# Shaping a minibinder for a CYTH domain protein

The target is a CYTH domain-containing protein from unclassified Acidobacteriota, possibly a single domain of it. Its site spans a helix, several strands and nearby loops, mixing hydrophobic side chains with polar and charged ones.

Target sequence: MLKTGLRRILKRAHGRSNGRNVEIKARARNFEKQMQQAERLAGASARHLEQEDTFFNVPVGRLKLRKFEDGSAELIQYSRHDSPGPTESEYTVLRIQDAERLRQVLAKALGIRAVVRKRRAVYFAGQTRIHLDRVEGLGAFIELEVVLDSDQDIRHGAAVVEDLMLKLEIEKEDLVPAAYVDLLI

Starting binder, 65 residues: RSFVDVKTDEELDEFLANQLRGTNFSPRDKAMFSKAAKFLVEMDPQGTGDLKDQFELLKMAFGVK

Computed backbone of the complex, before any changes:
């Protein structure tokens, strides 16, 4: 695996962009089986990421600095309603060259709300990112993120999510309405 | 006037006051916003690179138009 190639893919998937998703988060009751199911749906092996997300105290939505294993980083502002079912999120992502300096600056000004560390396996199935996460201190989760095209709305995204939930054996009882940062208390 | 065009501490104070004029933010949130913006300028004193976009995300995170 070429380091440069992985970096390009990650940055293009999460590069400088504005976007809308319809998404869910669930506890992964059978993480290994669900990973195998995701691999079959994607028709390809996962992309593996290590992410350290530093969340800052802000009054609107969430502001986080995401650092990857390869030293690359993103500043992300996003908003979504906390809901167990499919919910729309809007986000803006900036690639950051000097992540540690920015982290220190924002930490001094805003304070750090929490740090979330995870190992993530990413599968792509159509317009959906399927995330299998092992989150430090929280356990195993599965996320579905349907990337909406400009002419699609929450109803389209919800239909795609519901179909994938059946195929991935995600039950309504597994759904988690909160972000990982809120689960850390 | 654009955030990246501000060149002095006095101009920055005036610019940030204008951005916050008419907002319903608490004094604490106004102070946090202003402190973060000033630190961003200190980090990129020439106003190059990503400073404008970083300030826009900061505005979104505070609900500043």
């Amino acid at each position: 695996m070429l380091k440069t190639g992985l970096r390009r893919i990650l940055k293009r998937a999460h590069g400088r962009s504005n976007g809308r998703n319809v998404e869910i988060k669930a506890r992964a009751r059978n993480f290994e089986k669900q990973m195998q199911q995701a691999e079959r749906l994607a028709g390809a092996s996962a992309r593996h990421l290590e992410q350290e997300d530093t969340f800052f105290n802000v009054p609107v939505g969430r502001l986080k600095l995401r650092k990857f294993e390869d030293g690359s980083a993103e500043l992300i502002q996003y908003s979504r309603h906390d809901s167990p079912g499919p919910t729309e999120s809007e986000y803006t992502v900036l690639r950051i060259q000097d992540a540690e300096r920015l982290r220190q600056v924002l930490a001094k000004a805003l304070g750090i709300r929490a740090v979330v560390r995870k190992r993530r396996a990413v599968y792509f199935a159509g317009q959906t990112r399927i995330h299998l996460d092992r989150v430090e201190g929280l356990g195993a989760f599965i996320e579905l993120e349907v990337v909406l095209d400009s002419d699609q709305d929450i109803r389209h995204g919800a239909a795609v999510v519901e179909d994938l939930m059946l195929k991935l054996e995600i039950e309504k009882e597994d759904l988690v309405p909160a972000a990982y940062v809120d689960l850390l208390i | 006037r654009s955030f990246v065009d501000v060149k002095t501490d006095e101009e920055l104070d005036e610019f940030l006051a204008n951005q916050l004029r008419g907002t319903n933010f608490s004094p604490r949130d106004k102070a946090m916003f202003s402190k973060a913006a000033k630190f961003l300028v200190e980090m990129d004193p020439q106003g190059t690179g990503d400073l404008k976009d970083q300030f826009e995300l900061l505005k979104m995170a505070f609900g500043v138009k």

All structures and outcomes here are computed predictions, untested by experiment. Each step makes one change to the baseline, the best binder so far, and a change is carried forward only where stated.

## 1. Does M60I leave binding intact?

Yes, predicted binding is essentially untouched. On the binder's third helix, isoleucine rests against target Q77 as methionine does, so this contact seems not to need methionine's long, flexible chain.

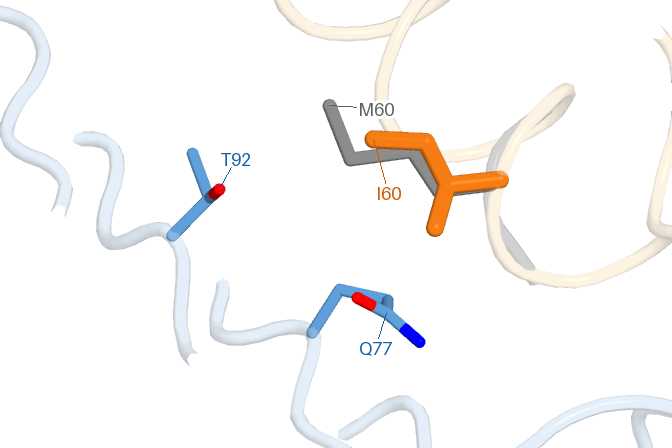
M60I with the old side chain in gray, the new one in orange, and target Q77 and T92 in blue. Each close-up shows one of several predicted models, with close polar atoms joined by dashes; the text goes by what most predictions agree on, which may be fewer bonds.

## 2. Would L40V make the binder better?

Probably not; it looks far worse. Binder L40, in the second helix, grazes target L102, V105 and L106, while valine reaches only V105. Such light contacts hardly explain so large a drop; leucine may also support the binder's own fold.

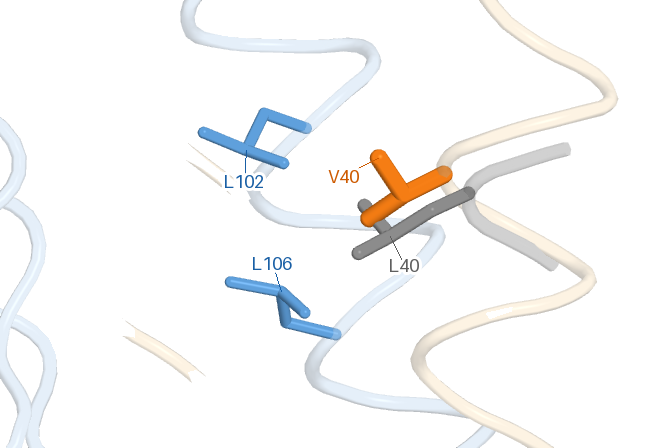
L40V beside target L102 and L106.

## 3. Would F62E be a step backward for this binder?

Yes, predicted binding worsens sharply. Binder F62, in the third helix, lies against target P59 and L110, but the glutamate variant cannot be placed reliably. A charged group is probably a poor substitute for a ring on this nonpolar patch.

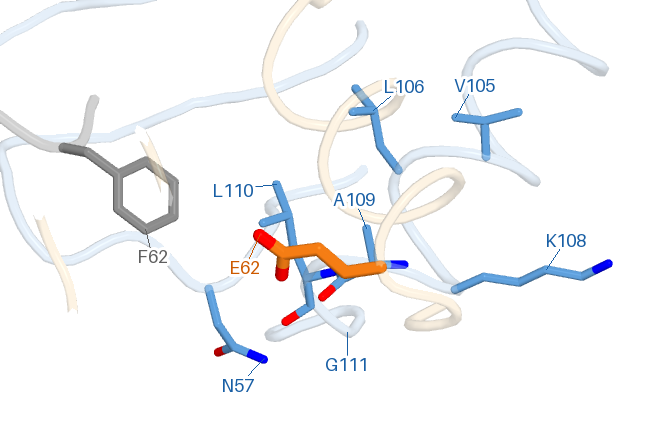
F62E laid onto the baseline pose, near target N57, L106, A109 and L110.

## 4. Is M60E likely to be harmful to binding?

No, likely neutral. Glutamate keeps the contact with target Q77 and adds a salt bridge to target R16, while binder Q54 picks up target I96. The cost of stripping water from the charges may cancel these gains.

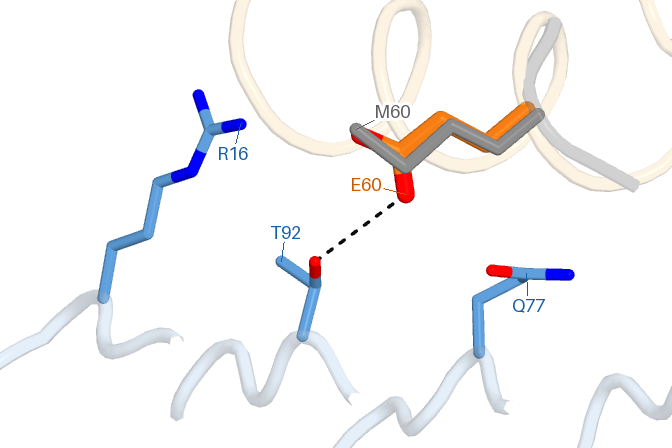
M60E with target R16, Q77 and T92.

## 5. At a best estimate, does L57N strengthen, weaken or preserve binding?

It weakens it greatly, by this estimate. From the third helix, binder L57 sits on the target's strands at L75, I76, Q77 and T92. With asparagine, no dependable bound arrangement emerges. The two side chains are similar in size, which suggests that polarity is the trouble.

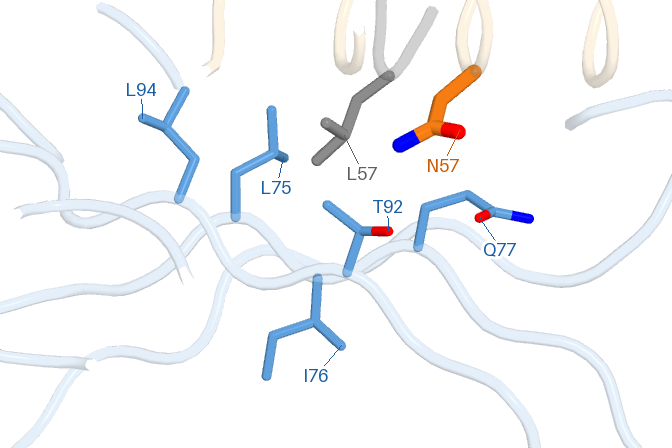
L57N facing target L75, I76, Q77, T92 and L94.

## 6. Is L57G expected to improve, impair or maintain binding?

It likely impairs it severely. Glycine gives up leucine's packing and only brushes target L75, L94 and L102. The binder shifts: its L40, M43 and D44 gain contacts with target V105, Q104 and R101 respectively, while its M32 loses target N57 and L110 and its K35 loses target A109. Leucine's bulk appears to help seat the whole binder.

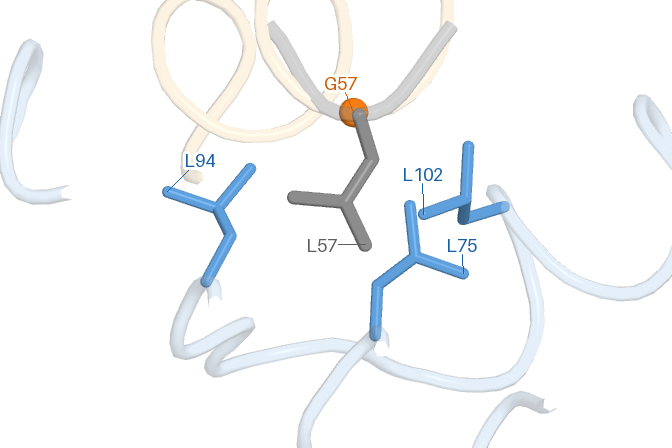
L57G with the old binder laid onto the new pose, near target L75, L94 and L102.

## 7. Does A61H leave binding intact?

No, it is predicted to impair binding badly. Binder A61, in the third helix, tucks against target V58 and L63, and its backbone hydrogen-bonds to that of target V60. Histidine leaves the binder's placement uncertain, probably because its ring cannot fit where the chains run so close.

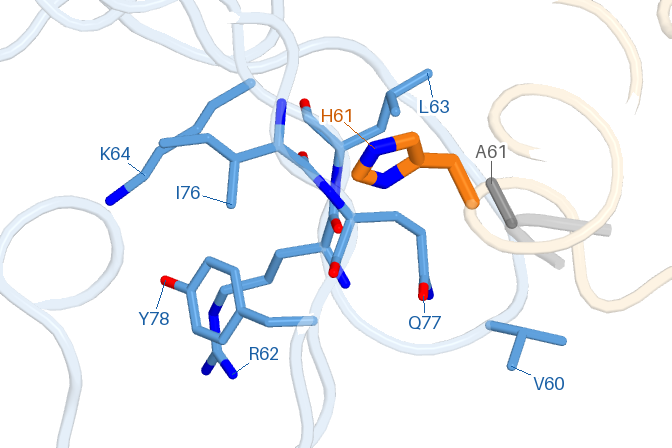
A61H laid onto the baseline pose, among target V60, R62, L63 and Q77.

## 8. Would A61K make the binder better?

Probably not; it looks much worse. Alanine's close fit against target V58, V60 and L63 gives way to a complex that cannot be modelled with confidence. Flexible lysine fares poorly just as histidine does, suggesting a lack of room, though polarity may contribute.

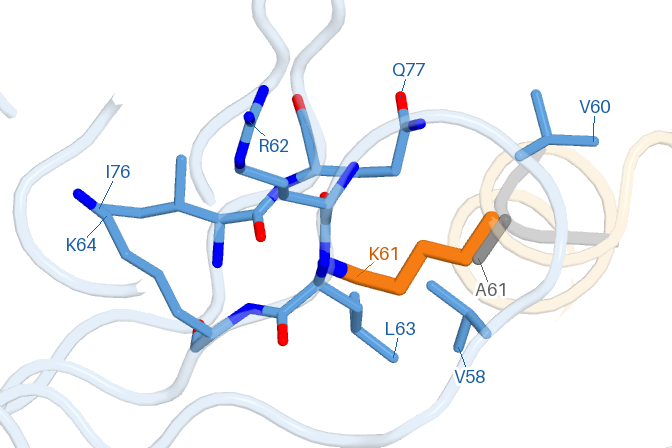
A61K laid onto the baseline pose, among target V58, V60, L63 and K64.

## 9. Would F39P set this binder back?

Yes, modelled binding worsens. Binder F39, in the second helix, covers V105, K108 and A109 on the target helix, and proline keeps only V105. Binder M32 also loses target N57, and binder M43 loses target L102. Besides covering less surface, proline lacks a backbone NH and may distort the helix.

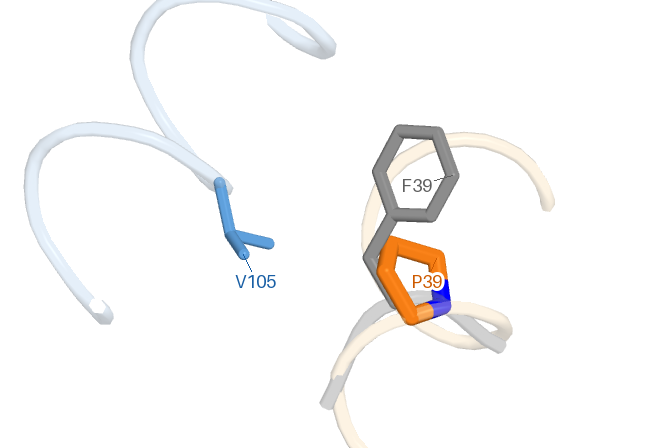
F39P with the old binder laid onto the new pose, beside target V105.

## 10. Is G63Y likely to harm binding?

Yes, it is likely very harmful. At this binder loop position, glycine and tyrosine both just skim target V60, so contacts do not explain the result. The loop may need a backbone shape that glycine adopts more easily.

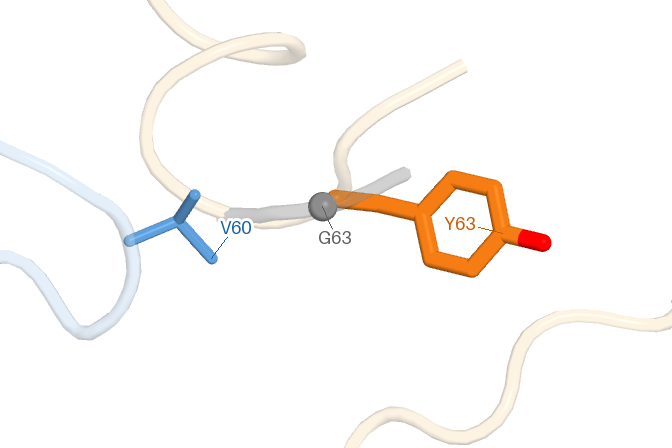
G63Y next to target V60.

## 11. Is L57W predicted to strengthen, weaken or preserve binding?

It weakens it greatly, by this estimate. Leucine fits against target L75, I76, Q77 and T92, whereas the tryptophan variant finds no convincing position. Being hydrophobic is apparently not enough here; size and shape seem to count too.

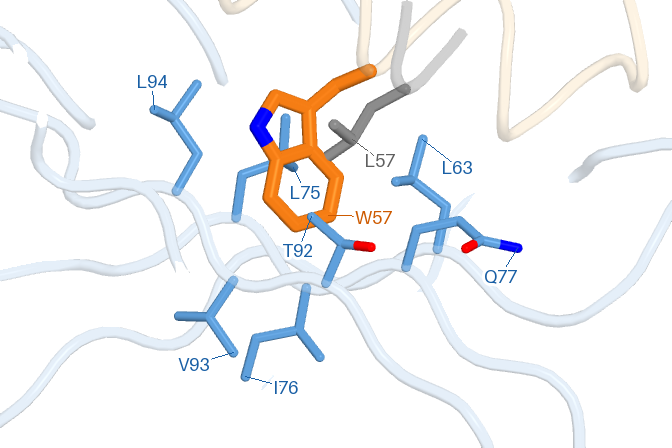
L57W with target L63, L75, Q77, T92 and L94.

## 12. Would L40D improve, impair or maintain binding?

It likely impairs it heavily. Leucine lies at the edge of target L102, V105 and L106, and with aspartate the docking becomes unreliable. Together with L40V, this suggests a need for a sizeable nonpolar side chain that suits a helix.

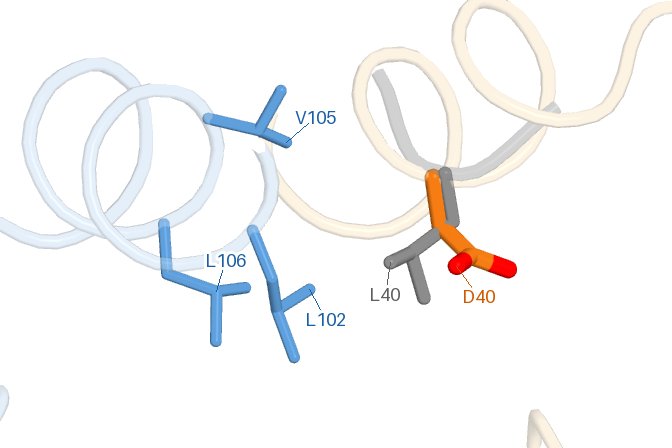
L40D laid onto the baseline pose, near target L102, V105 and L106.

## 13. Does L57R leave binding intact?

No, computed binding suffers greatly. In place of leucine's packing on the target strands around L75 and T92, there is no trustworthy pose. Arginine is long and charged, and like the other replacements it points to a spot suited to a medium-sized hydrophobic group.

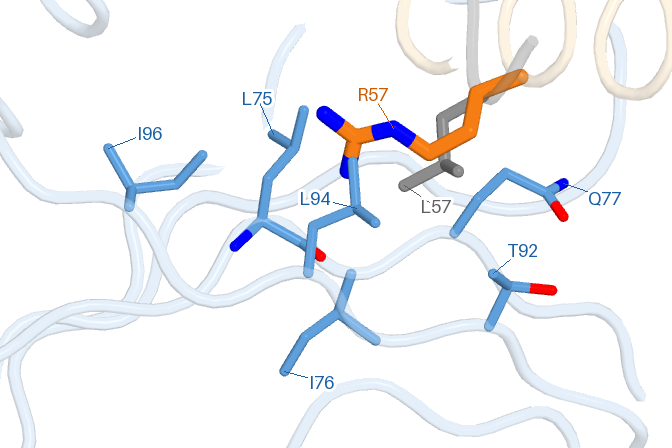
L57R laid onto the baseline pose, facing target L75, Q77, T92, L94 and I96.

## 14. Would A36L make the binder better?

Probably not; it looks far worse. Binder A36, in the second helix, meets target L110, and leucine reaches target L106 and A109 as well. Yet binder M32 loses target N57, and binder L57 loses target I76. The extra bulk may wedge the surfaces apart.

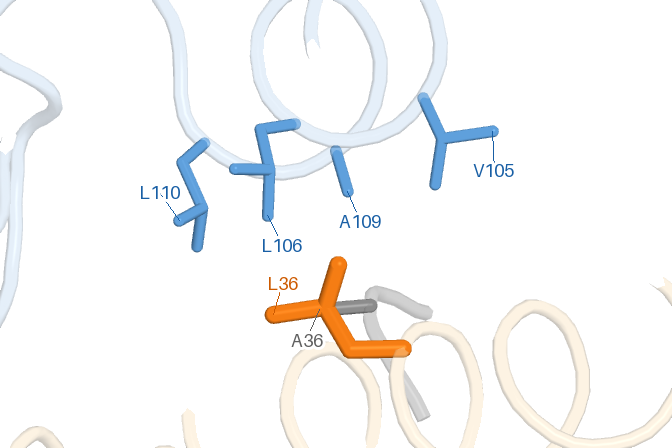
A36L against target V105, L106, A109 and L110.

## 15. Would M43D be a step backward?

No, the prediction is more like standing still. Binder M43, in the second helix, contacts target R101 and L102, with a backbone hydrogen bond to R101. Aspartate lies against target R101 and V105 and replaces that bond with a salt bridge. Binder D50 gains target L94 as binder F39 loses target V105, and the trades seem to balance.

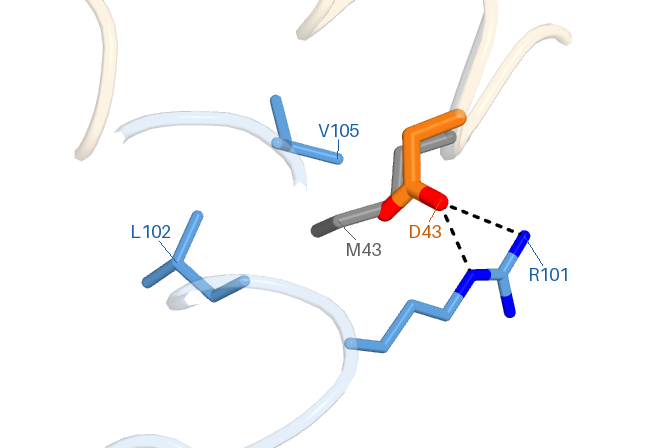
M43D with target R101, L102 and V105.

## 16. Is D50Q likely to be harmful to binding?

No, likely beneficial, and this variant becomes the baseline. Binder D50, in a loop, scarcely reaches target R95. Glutamine hydrogen-bonds to the backbone of target R95 and Q97 and nestles against target I96 and Q97, while binder M60 gains target T92. The longer, neutral side chain probably helps because its amide can donate hydrogen bonds as well as accept them.

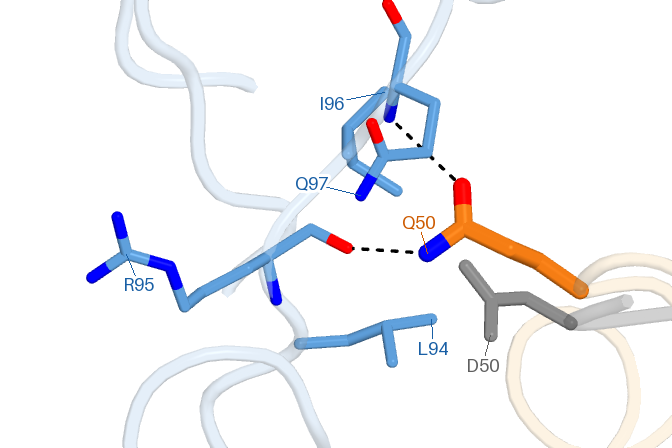
D50Q alongside target L94, R95, I96 and Q97.

## 17. At a best estimate, does F25L strengthen, weaken or preserve binding?

It strengthens it, by this estimate, and joins D50Q in the baseline. Binder F25, in a loop, has no consistent contact with the target. Leucine lightly touches target P59, and binder F62 gains target V58. The benefit may be indirect, with the smaller side chain letting F62 settle against that target loop.

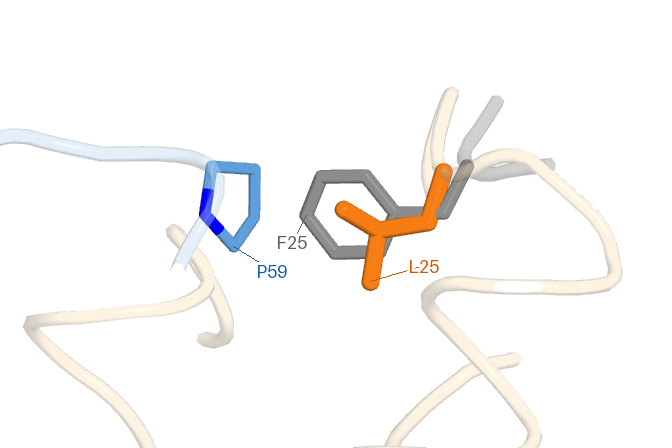
F25L near target P59.

## 18. Is A36P expected to improve, impair or maintain binding?

It likely impairs it severely. Proline keeps target L110 and adds target A109, and binder M43 gains a backbone hydrogen bond to target R101. However, binder M32 loses target N57 and L110, and binder K35 loses its hydrogen bond to the backbone of target K108. Alongside A36L, this suggests the position needs a residue both small and comfortable in a helix.

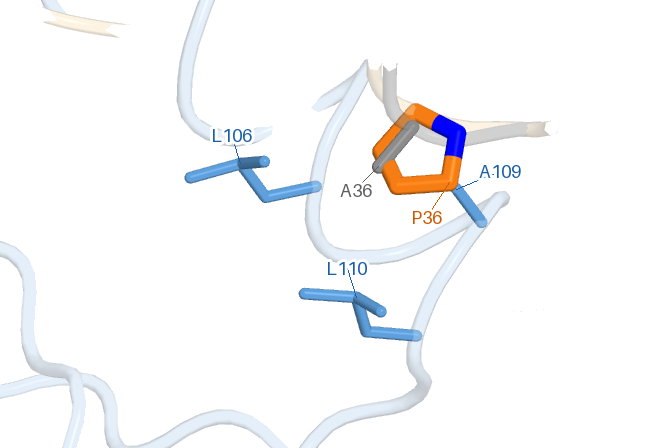
A36P against target L106, A109 and L110.

## Which design ranks highest?

The binder carrying D50Q and F25L ranks highest, far above the start, and its interface is predicted with confidence.

Final sequence: RSFVDVKTDEELDEFLANQLRGTNLSPRDKAMFSKAAKFLVEMDPQGTGQLKDQFELLKMAFGVK

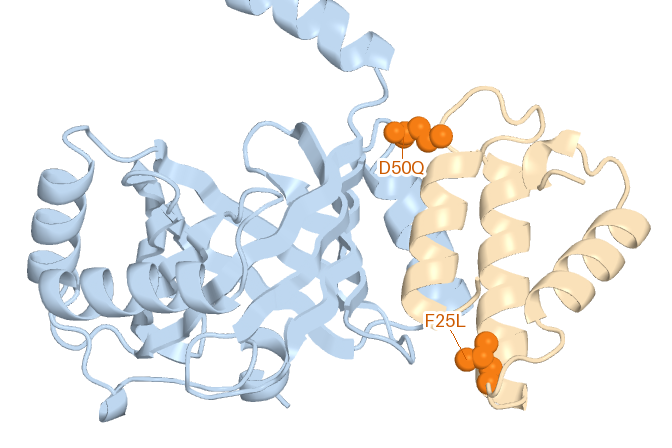
The final complex, with the target in pale blue, the binder in pale orange, and the side chains changed by F25L and D50Q as orange spheres.

## What does this target want from a binder?

The predictions favor closely fitted nonpolar contacts from two helices. On the binder's third helix, they favor leucine at 57 on the target strands, a small alanine at 61 where the backbones meet, and phenylalanine at 62 against target V58, P59 and L110. On the second, they favor alanine at 36, phenylalanine at 39 and leucine at 40 along the target helix.

In the binder's loops, they favor glutamine at 50 to bond with the backbone of target R95 and Q97, leucine at 25, and glycine at 63. Binder positions 43 and 60 tolerate the changes tried, though new salt bridges there bring no clear predicted gain.

The changes to avoid, by these predictions, are added bulk at binder positions 36, 61 and 63, charge at 40, 57 and 62, a shorter side chain at 40, a polar, tiny or oversized one at 57, and proline at 36 or 39.